# Side chains at the interface of a helicase minibinder

The surface this binder covers, on a helicase from Embleya (possibly a single domain of it), is a helical face beside a pair of strands joined by a short loop. Small and nonpolar side chains fill much of it, with charged ones around the rim.

Target sequence: MPEGPKPKRTREQAWTIAVSAAAAYRARVGNLEVPRGHVETMVAFDGWPEDVRLGVWVTTTRSRRAKLSGQRIAELDVLGMRWT

The 93-residue starting minibinder: NNDDSPESIAKIKKTLIILVKALGKVLGPEGRDAGIAFVKNSKSSKDLKRLVLMGVIVAHNIMSKEEREKIYDFLEKNGMLSSENSKRLKAAQ

Here is the predicted structure of the unmutated complex.
């Protein structure tokens, strides 16, 4: 474990970490059909461990499609996000 | 401060295309080609820098230690990953 308090994440960093967890899941599993209770454990870009509640994140993000930027929608399309 | 000059964007894109190709070994050809298209179509240095950070995370969590450390060295050499974070990533399991 890195020493010290957990770094605060900006909204942009939180998106980066969460979508990267989705990418890691897809690379390992082959799809983005994430069970609701799934937690993706990973190391972020600064060496700090993160537990991403990916099942909830995917569900929540799908329901909020209308609020996502075109760039963010495109990132999720590449990962195989089902919007329906 | 994000610098959206064509020169700055072109420099980041060149580095990112190499990174995406290296990640293609673990993402497969569809993921690699999609990543390259993202990089080529981007108009924002902010978005490109975010893609670098995504690539670092993916490399660390999916690639072998030997391969991901080459990525950290490459990004550090090209000013896309700080020496501090490169050192932390090399120490992390």
């Amino acid at each position: 474990m890195p020493e010290g308090p957990k770094p605060k994440r900006t909204r942009e960093q939180a998106w980066t970490i969460a979508v990267s967890a989705a990418a890691a899941y897809r690379a390992r599993v082959g799809n983005l059909e994430v069970p609701r209770g799934h937690v993706e454990t990973m190391v972020a870009f600064d060496g700090w461990p993160e537990d991403v509640r990916l099942g909830v994140w995917v569900t929540t993000t799908r329901s909020r499609r209308a609020k996502l930027s075109g760039q963010r929608i495109a990132e999720l399309d590449v990962l195989g996000m089902r919007w329906t | 401060n994000n610098d959206d000059s064509p020169e700055s964007i072109a420099k980041i894109k060149k580095t990112l295309i190499i990174l995406v190709k290296a990640l293609g070994k673990v993402l497969g050809p569809e993921g690699r080609d999609a990543g390259i298209a993202f990089v080529k179509n981007s108009k924002s240095s902010k978005d490109l820098k975010r893609l670098v950070l995504m690539g670092v995370i993916v490399a660390h969590n999916i690639m072998s230690k030997e391969e991901r450390e080459k990525i950290y060295d490459f990004l550090e050499k090209n000013g896309m990953l700080s020496s501090e974070n490169s050192k932390r990533l090399k120490a992390a399991q």

All structures and outcomes here are computed predictions, and none comes from an assay.

Binder helix 3 runs from target E12, past V19 and S20, to the strand and loop around F45. Helix 2 meets target Q71 to V78, and helix 5 rests against target F45 to G47. Mutations always refer to the binder. Each step builds on the current lead, initially the starting design, and its mutations carry forward only if predicted binding improves.

## Step 1: L53S+R88K

Binder L53 rests on target F45, and binder R88 on target D46. The variant is predicted to bind less strongly than the current lead. Both new residues keep those partners, but small, polar serine probably covers the aromatic ring less well, and lysine may share the blame.

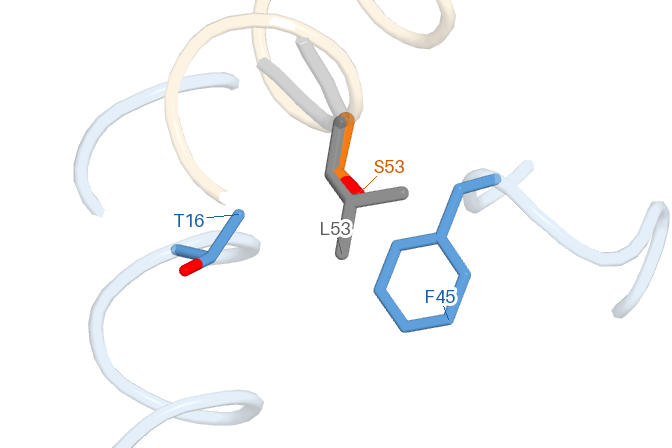
L53S beside target T16 and F45, with the old side chain gray, the new one orange and the target blue. Only one of the repeated predictions is pictured each time, with dashes for its possible hydrogen bonds; the text counts only contacts that most of the models share.

## Step 2: A34L+M54A

Binder A34 touches target V78, while binder M54 covers target V19. If tested, this pair should come out behind the current lead. L34 only grazes V78, and A54 makes a backbone hydrogen bond to target S20. Shortening methionine plausibly leaves V19 without nonpolar cover.

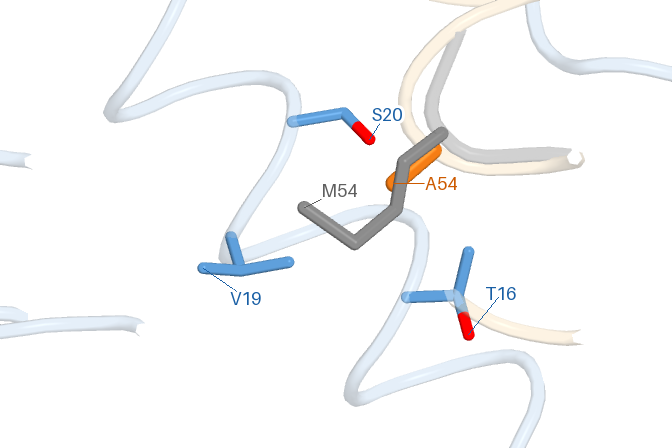
M54A with target T16, V19 and S20.

## Step 3: A34I+R50F

Binder A34 sits against target V78; binder R50 forms a salt bridge with target E12 and leans on T16. This form is modelled to perform far worse than the current lead. No reliable bound arrangement emerges. A phenyl ring may suit the acidic rim poorly, though isoleucine's effect cannot be separated.

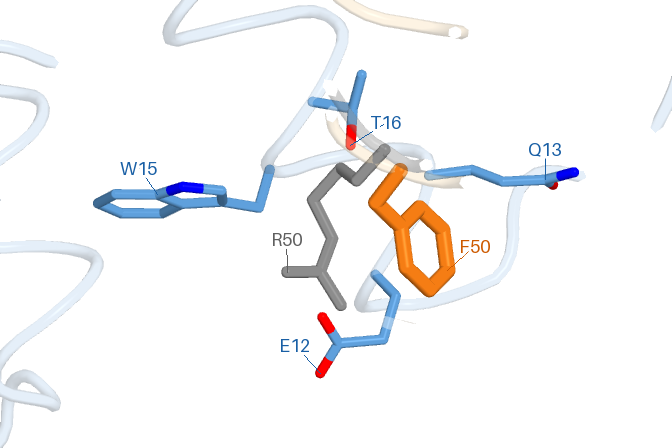
R50F with target E12, Q13, W15 and T16.

## Step 4: H60M+L81Y

Binder H60 lies on target V43, and binder loop residue L81 brushes target F45. In predicted binding, the pair is a large setback from the current lead. The complex is too uncertain for contacts to explain why.

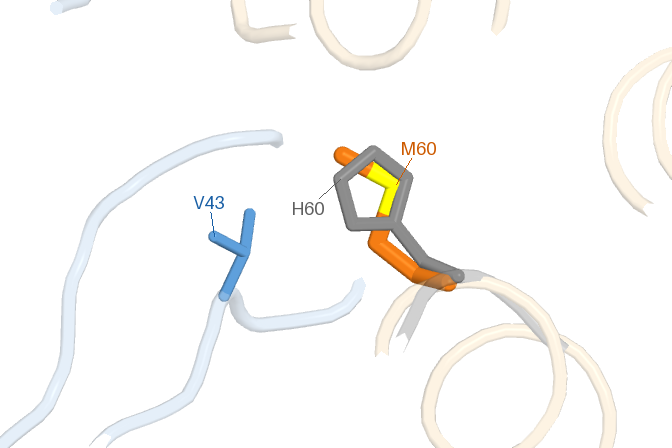
H60M beside target V43.

## Step 5: L53W+I57T

Binder L53 meets target F45, while binder I57 nestles among target I17, S20, M42, A44 and F45. The computed performance falls below the current lead's. W53 adds target Q13 and T16; T57 hydrogen-bonds to the F45 backbone but gives up I17 and A44. The added contacts may not repay the lost nonpolar packing.

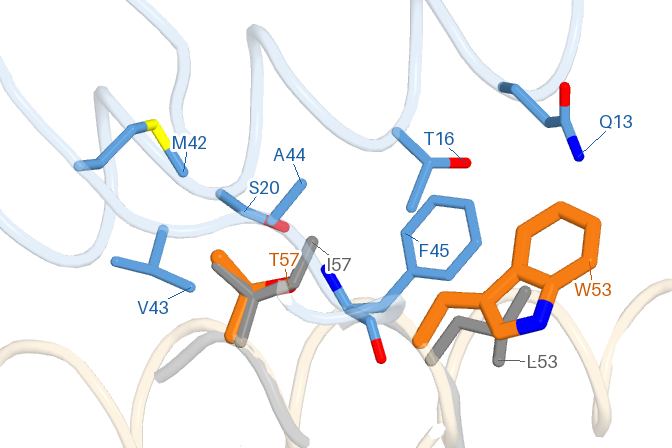
L53W+I57T with target Q13, T16, S20, M42 and F45.

## Step 6: I62M+A92M

Binder I62 contacts target A24, and binder A92, near the chain's end, skims target V43 and G47. Binding is predicted to be weaker than the current lead's. M62 adds target A27, and M92 reaches target M1, P2 and G47, gains that leave the decline unexplained.

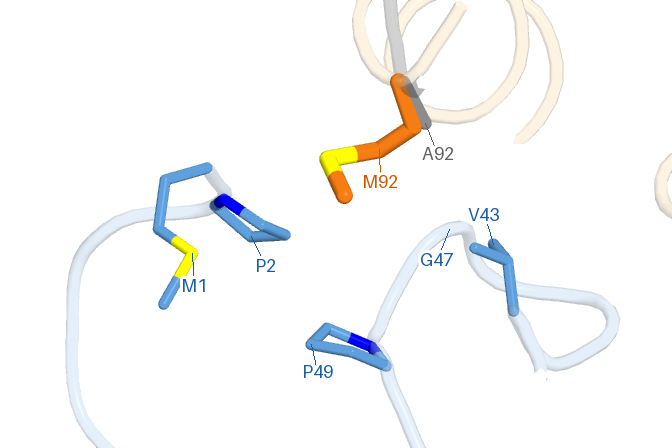
A92M with target M1, P2, V43 and G47.

## Step 7: E30K+K46R

Binder E30 has no steady partner, and binder K46 lies against target E12. The variant is expected to finish far behind the current lead. K30 also lacks a partner, and R46 scarcely reaches E12. These small shifts do not account for so large a loss.

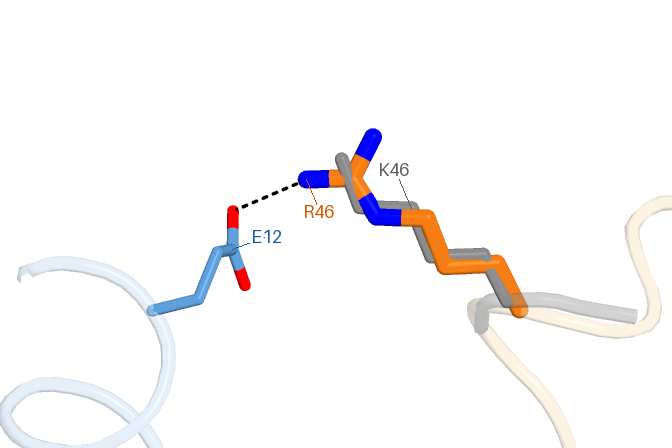
K46R beside target E12.

## Step 8: K46S+R50Y

Binder K46 and R50 both engage target E12, and R50 also touches target T16. This form is predicted to perform much worse than the current lead. Its placement is unresolved, but removing both positive charges and setting a bulky ring beside a glutamate is a plausible cause.

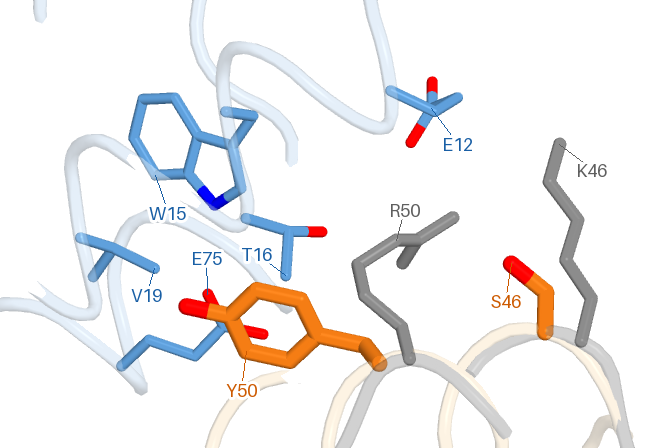
K46S+R50Y laid onto the earlier design's pose, near target E12, W15, T16 and E75.

## Step 9: M54I+V56F

In helix 3, binder M54 covers target V19 and binder V56 touches target F45. For modelled binding, this is a long way back from the current lead. Without a trustworthy complex, this pair alone cannot show which mutation is responsible.

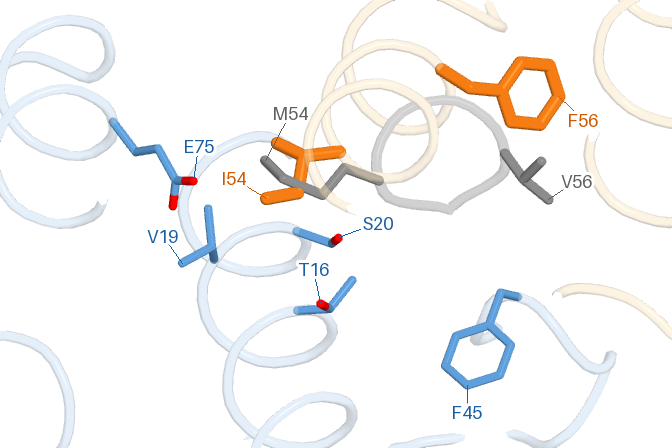
M54I+V56F with target T16, V19, S20 and F45.

## Step 10: V26A+G31V

Binder V26, in helix 1, grazes target A27, and binder G31, in helix 2, has no lasting contact. The variant is computed to outperform the current lead and takes its place. A26 remains marginal, while V31 reaches target V78. Valine may supply nonpolar surface that glycine lacks, although neither mutation is tried alone.

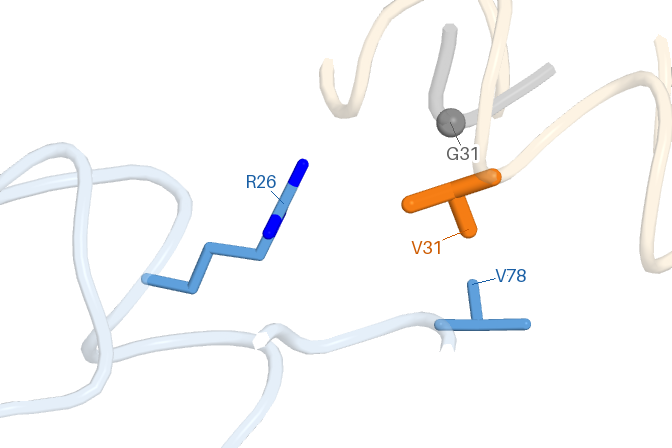
G31V with target R26 and V78.

## Step 11: A34L+L53V

Binder A34 faces target V78, and binder L53 faces target F45. The variant is predicted to bind about as strongly as the current lead, which stays. Both contacts persist and V53 adds target T16, but binder V31 loses V78, so gains and losses may cancel. Tolerance of A34L here points toward M54A as the trouble in step 2.

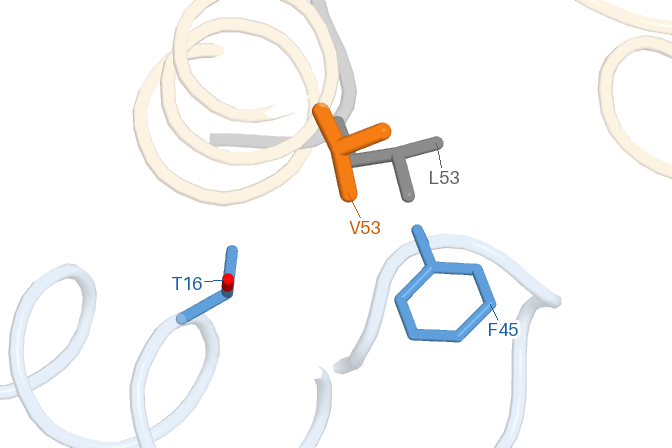
L53V with target T16 and F45.

## Step 12: V31F+L89N

Binder V31 touches target V78, and binder L89, in helix 5, covers target F45 and G47. The pair is expected to trail the current lead by a wide margin. F31 keeps V78, while N89 trades packing for a hydrogen bond to the F45 backbone. Uncovering that ring may be costly, as may extra bulk at position 31.

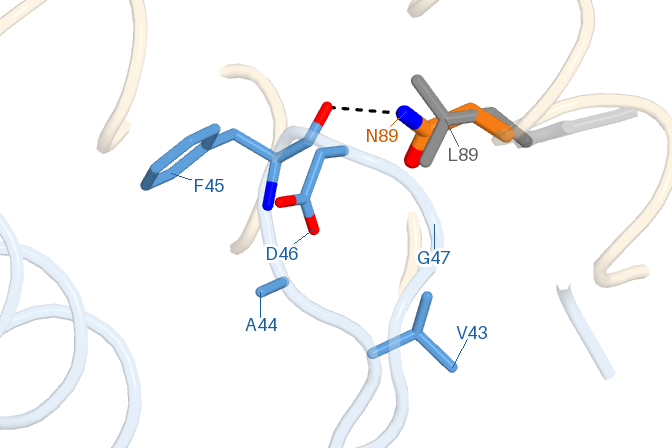
L89N with target V43 through G47.

## Step 13: D47E+L53V

In the current lead, binder D47 has no steady partner and binder L53 rests on target F45. This form is modelled on a par with that lead and is not kept. E47 hydrogen-bonds to target Q71, and V53 again spans target T16 and F45. A smaller nonpolar residue seems adequate at position 53.

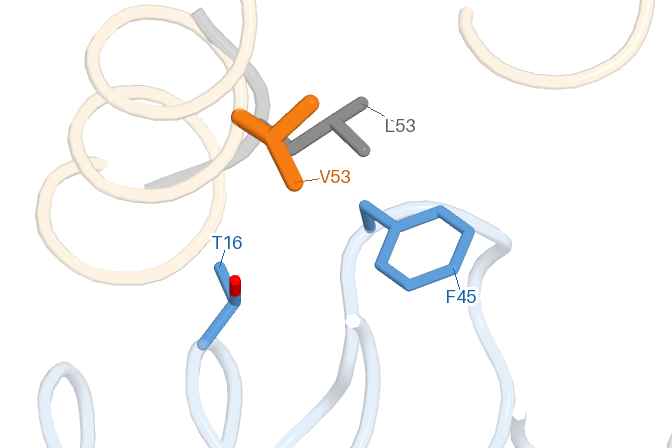
L53V beside target T16 and F45.

## Step 14: I62W+N85H

Binder I62 now lies over target A24 and A27, and binder N85 meets target D46. Predicted binding drops far below the current lead's. No dependable pose results. Tryptophan may be too large where the helices approach closely, but histidine could also contribute.

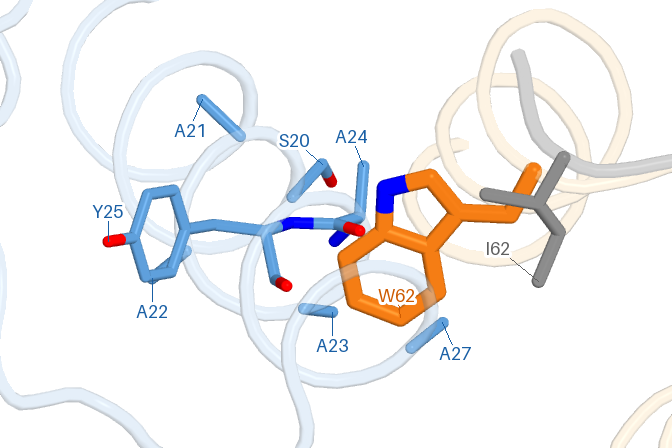
I62W laid onto the earlier design's pose, near target S20, A23, A24 and A27.

## Step 15: L27Y+I57R

Binder L27 lightly touches target A23 and A27; binder I57 sits among target I17, S20, A44 and F45. The variant is computed to fare far worse than the current lead. Its binding geometry is uncertain, but burying arginine's charge in a mostly nonpolar site is a likely penalty.

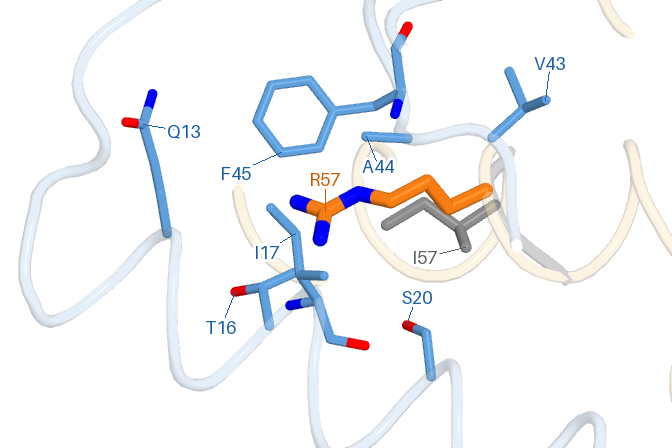
I57R laid onto the earlier design's pose, near target I17, S20, A44 and F45.

## Step 16: F38L+M54I

Binder F38 contacts target Q71, and binder M54 contacts target V19. The variant is predicted to bind more strongly than the current lead and replaces it. L38 settles on target A74, E75 and V78, while I54 spans target T16, V19 and S20. These branched side chains probably fit the helical face more snugly. M54I also appears in step 9, which casts suspicion on V56F there, though the backgrounds differ.

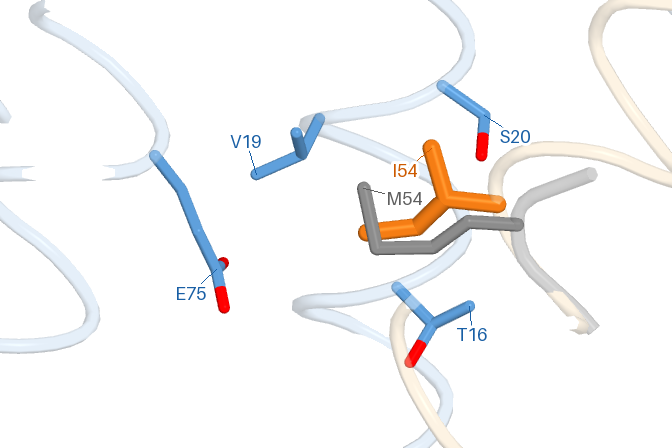
M54I with target T16, V19, S20 and E75.

## Step 17: D47P+R50N

Binder D47 now touches target Q71; binder R50 forms salt bridges with target E12 and E75 and leans on T16. The pair is expected to come out about level with the current lead, which stays. P47 keeps Q71, and N50 hydrogen-bonds to E12. A neutral polar residue can apparently replace the charge, at least alongside this proline.

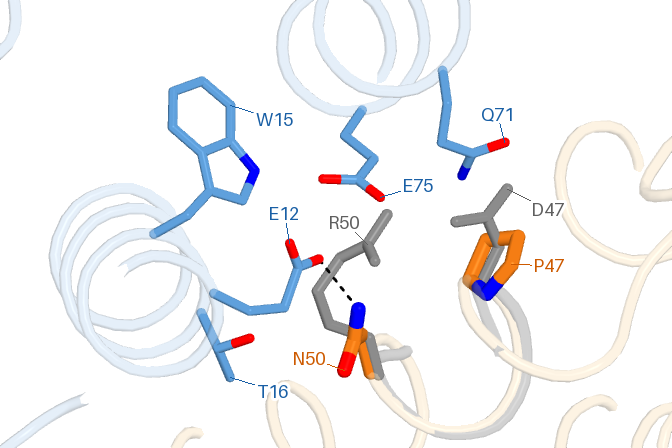
D47P+R50N with target E12, T16, Q71 and E75.

## Step 18: I57Y+L89F

Binder I57 fills the site between target I17, S20, M42, A44 and F45, and binder L89 also touches F45. This form is predicted to perform worse than the current lead. Y57 gains target T16 and a hydrogen bond to the F45 backbone but loses M42. F89 keeps F45, whereas binder L53 loses it, suggesting that the larger rings displace their neighbors.

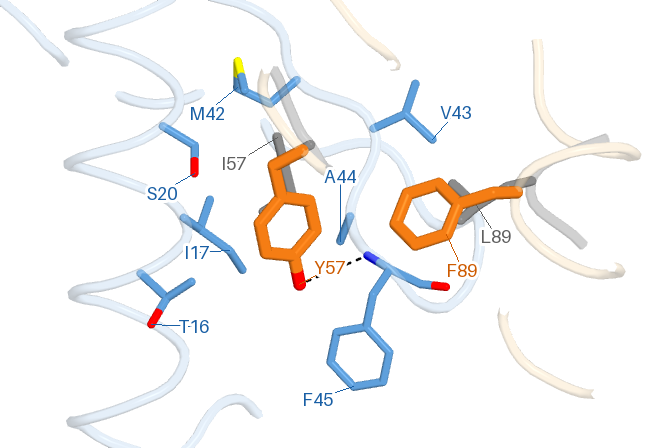
I57Y+L89F with target T16, I17, S20, M42 and F45.

## Step 19: V31F+R50M

Binder V31 now rests on target R26, while binder R50 engages target E12, E75 and T16. In modelled binding, the pair loses ground to the current lead. F31 moves to target V78 and L79, and binder E30 loses a salt bridge to R26. M50 touches E12 but cannot pair with its charge. Either polar loss could explain the decline.

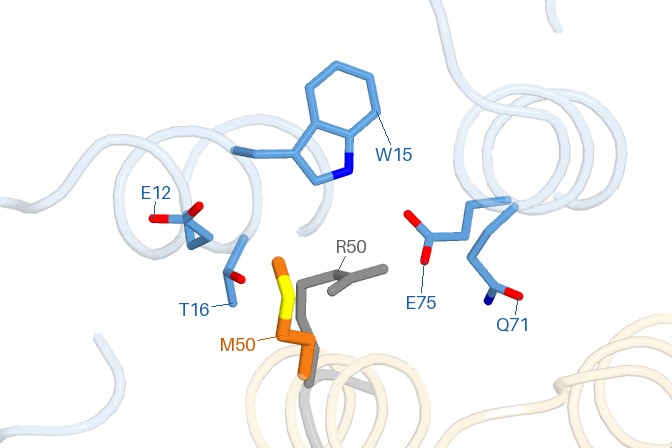
R50M with target E12, T16, Q71 and E75.

## The final design: V26A+G31V+F38L+M54I

The best design overall is the one from step 16. It is predicted to bind far better than the start, with a confidently modelled interface.

Final sequence: NNDDSPESIAKIKKTLIILVKALGKALGPEVRDAGIALVKNSKSSKDLKRLVLIGVIVAHNIMSKEEREKIYDFLEKNGMLSSENSKRLKAAQ

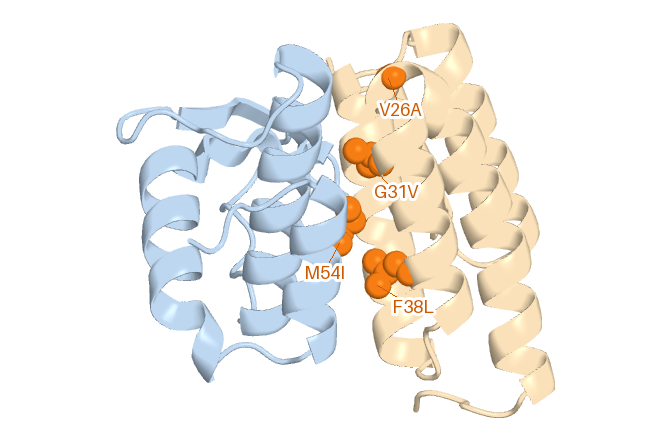
The final complex, with the target pale blue, the binder pale orange and side chains that differ from the start as orange spheres.

## What this target wants

The predictions favor a nonpolar center on binder helix 3: I57 between the target's helix and strand, I54 over target T16, V19 and S20, and I62 against target A24 and A27. Leucine or valine at binder position 53 and leucine at 89 cover target F45, while binder H60 and N61 hold target V43 through packing and a backbone hydrogen bond. On helix 2, modest aliphatic side chains at 31, 34 and 38 suit the surface from target R26 to V78. At the acidic rim, binder position 50 appears to need a polar partner for target E12, either arginine or, alongside P47, asparagine.

The predictions disfavor polar or charged replacements in the nonpolar center, alanine at 54, and new aromatic rings along helix 3 or at 31. Because the mutations come in pairs, these preferences are inferences, but together they favor a close fit over added bulk or extra contacts.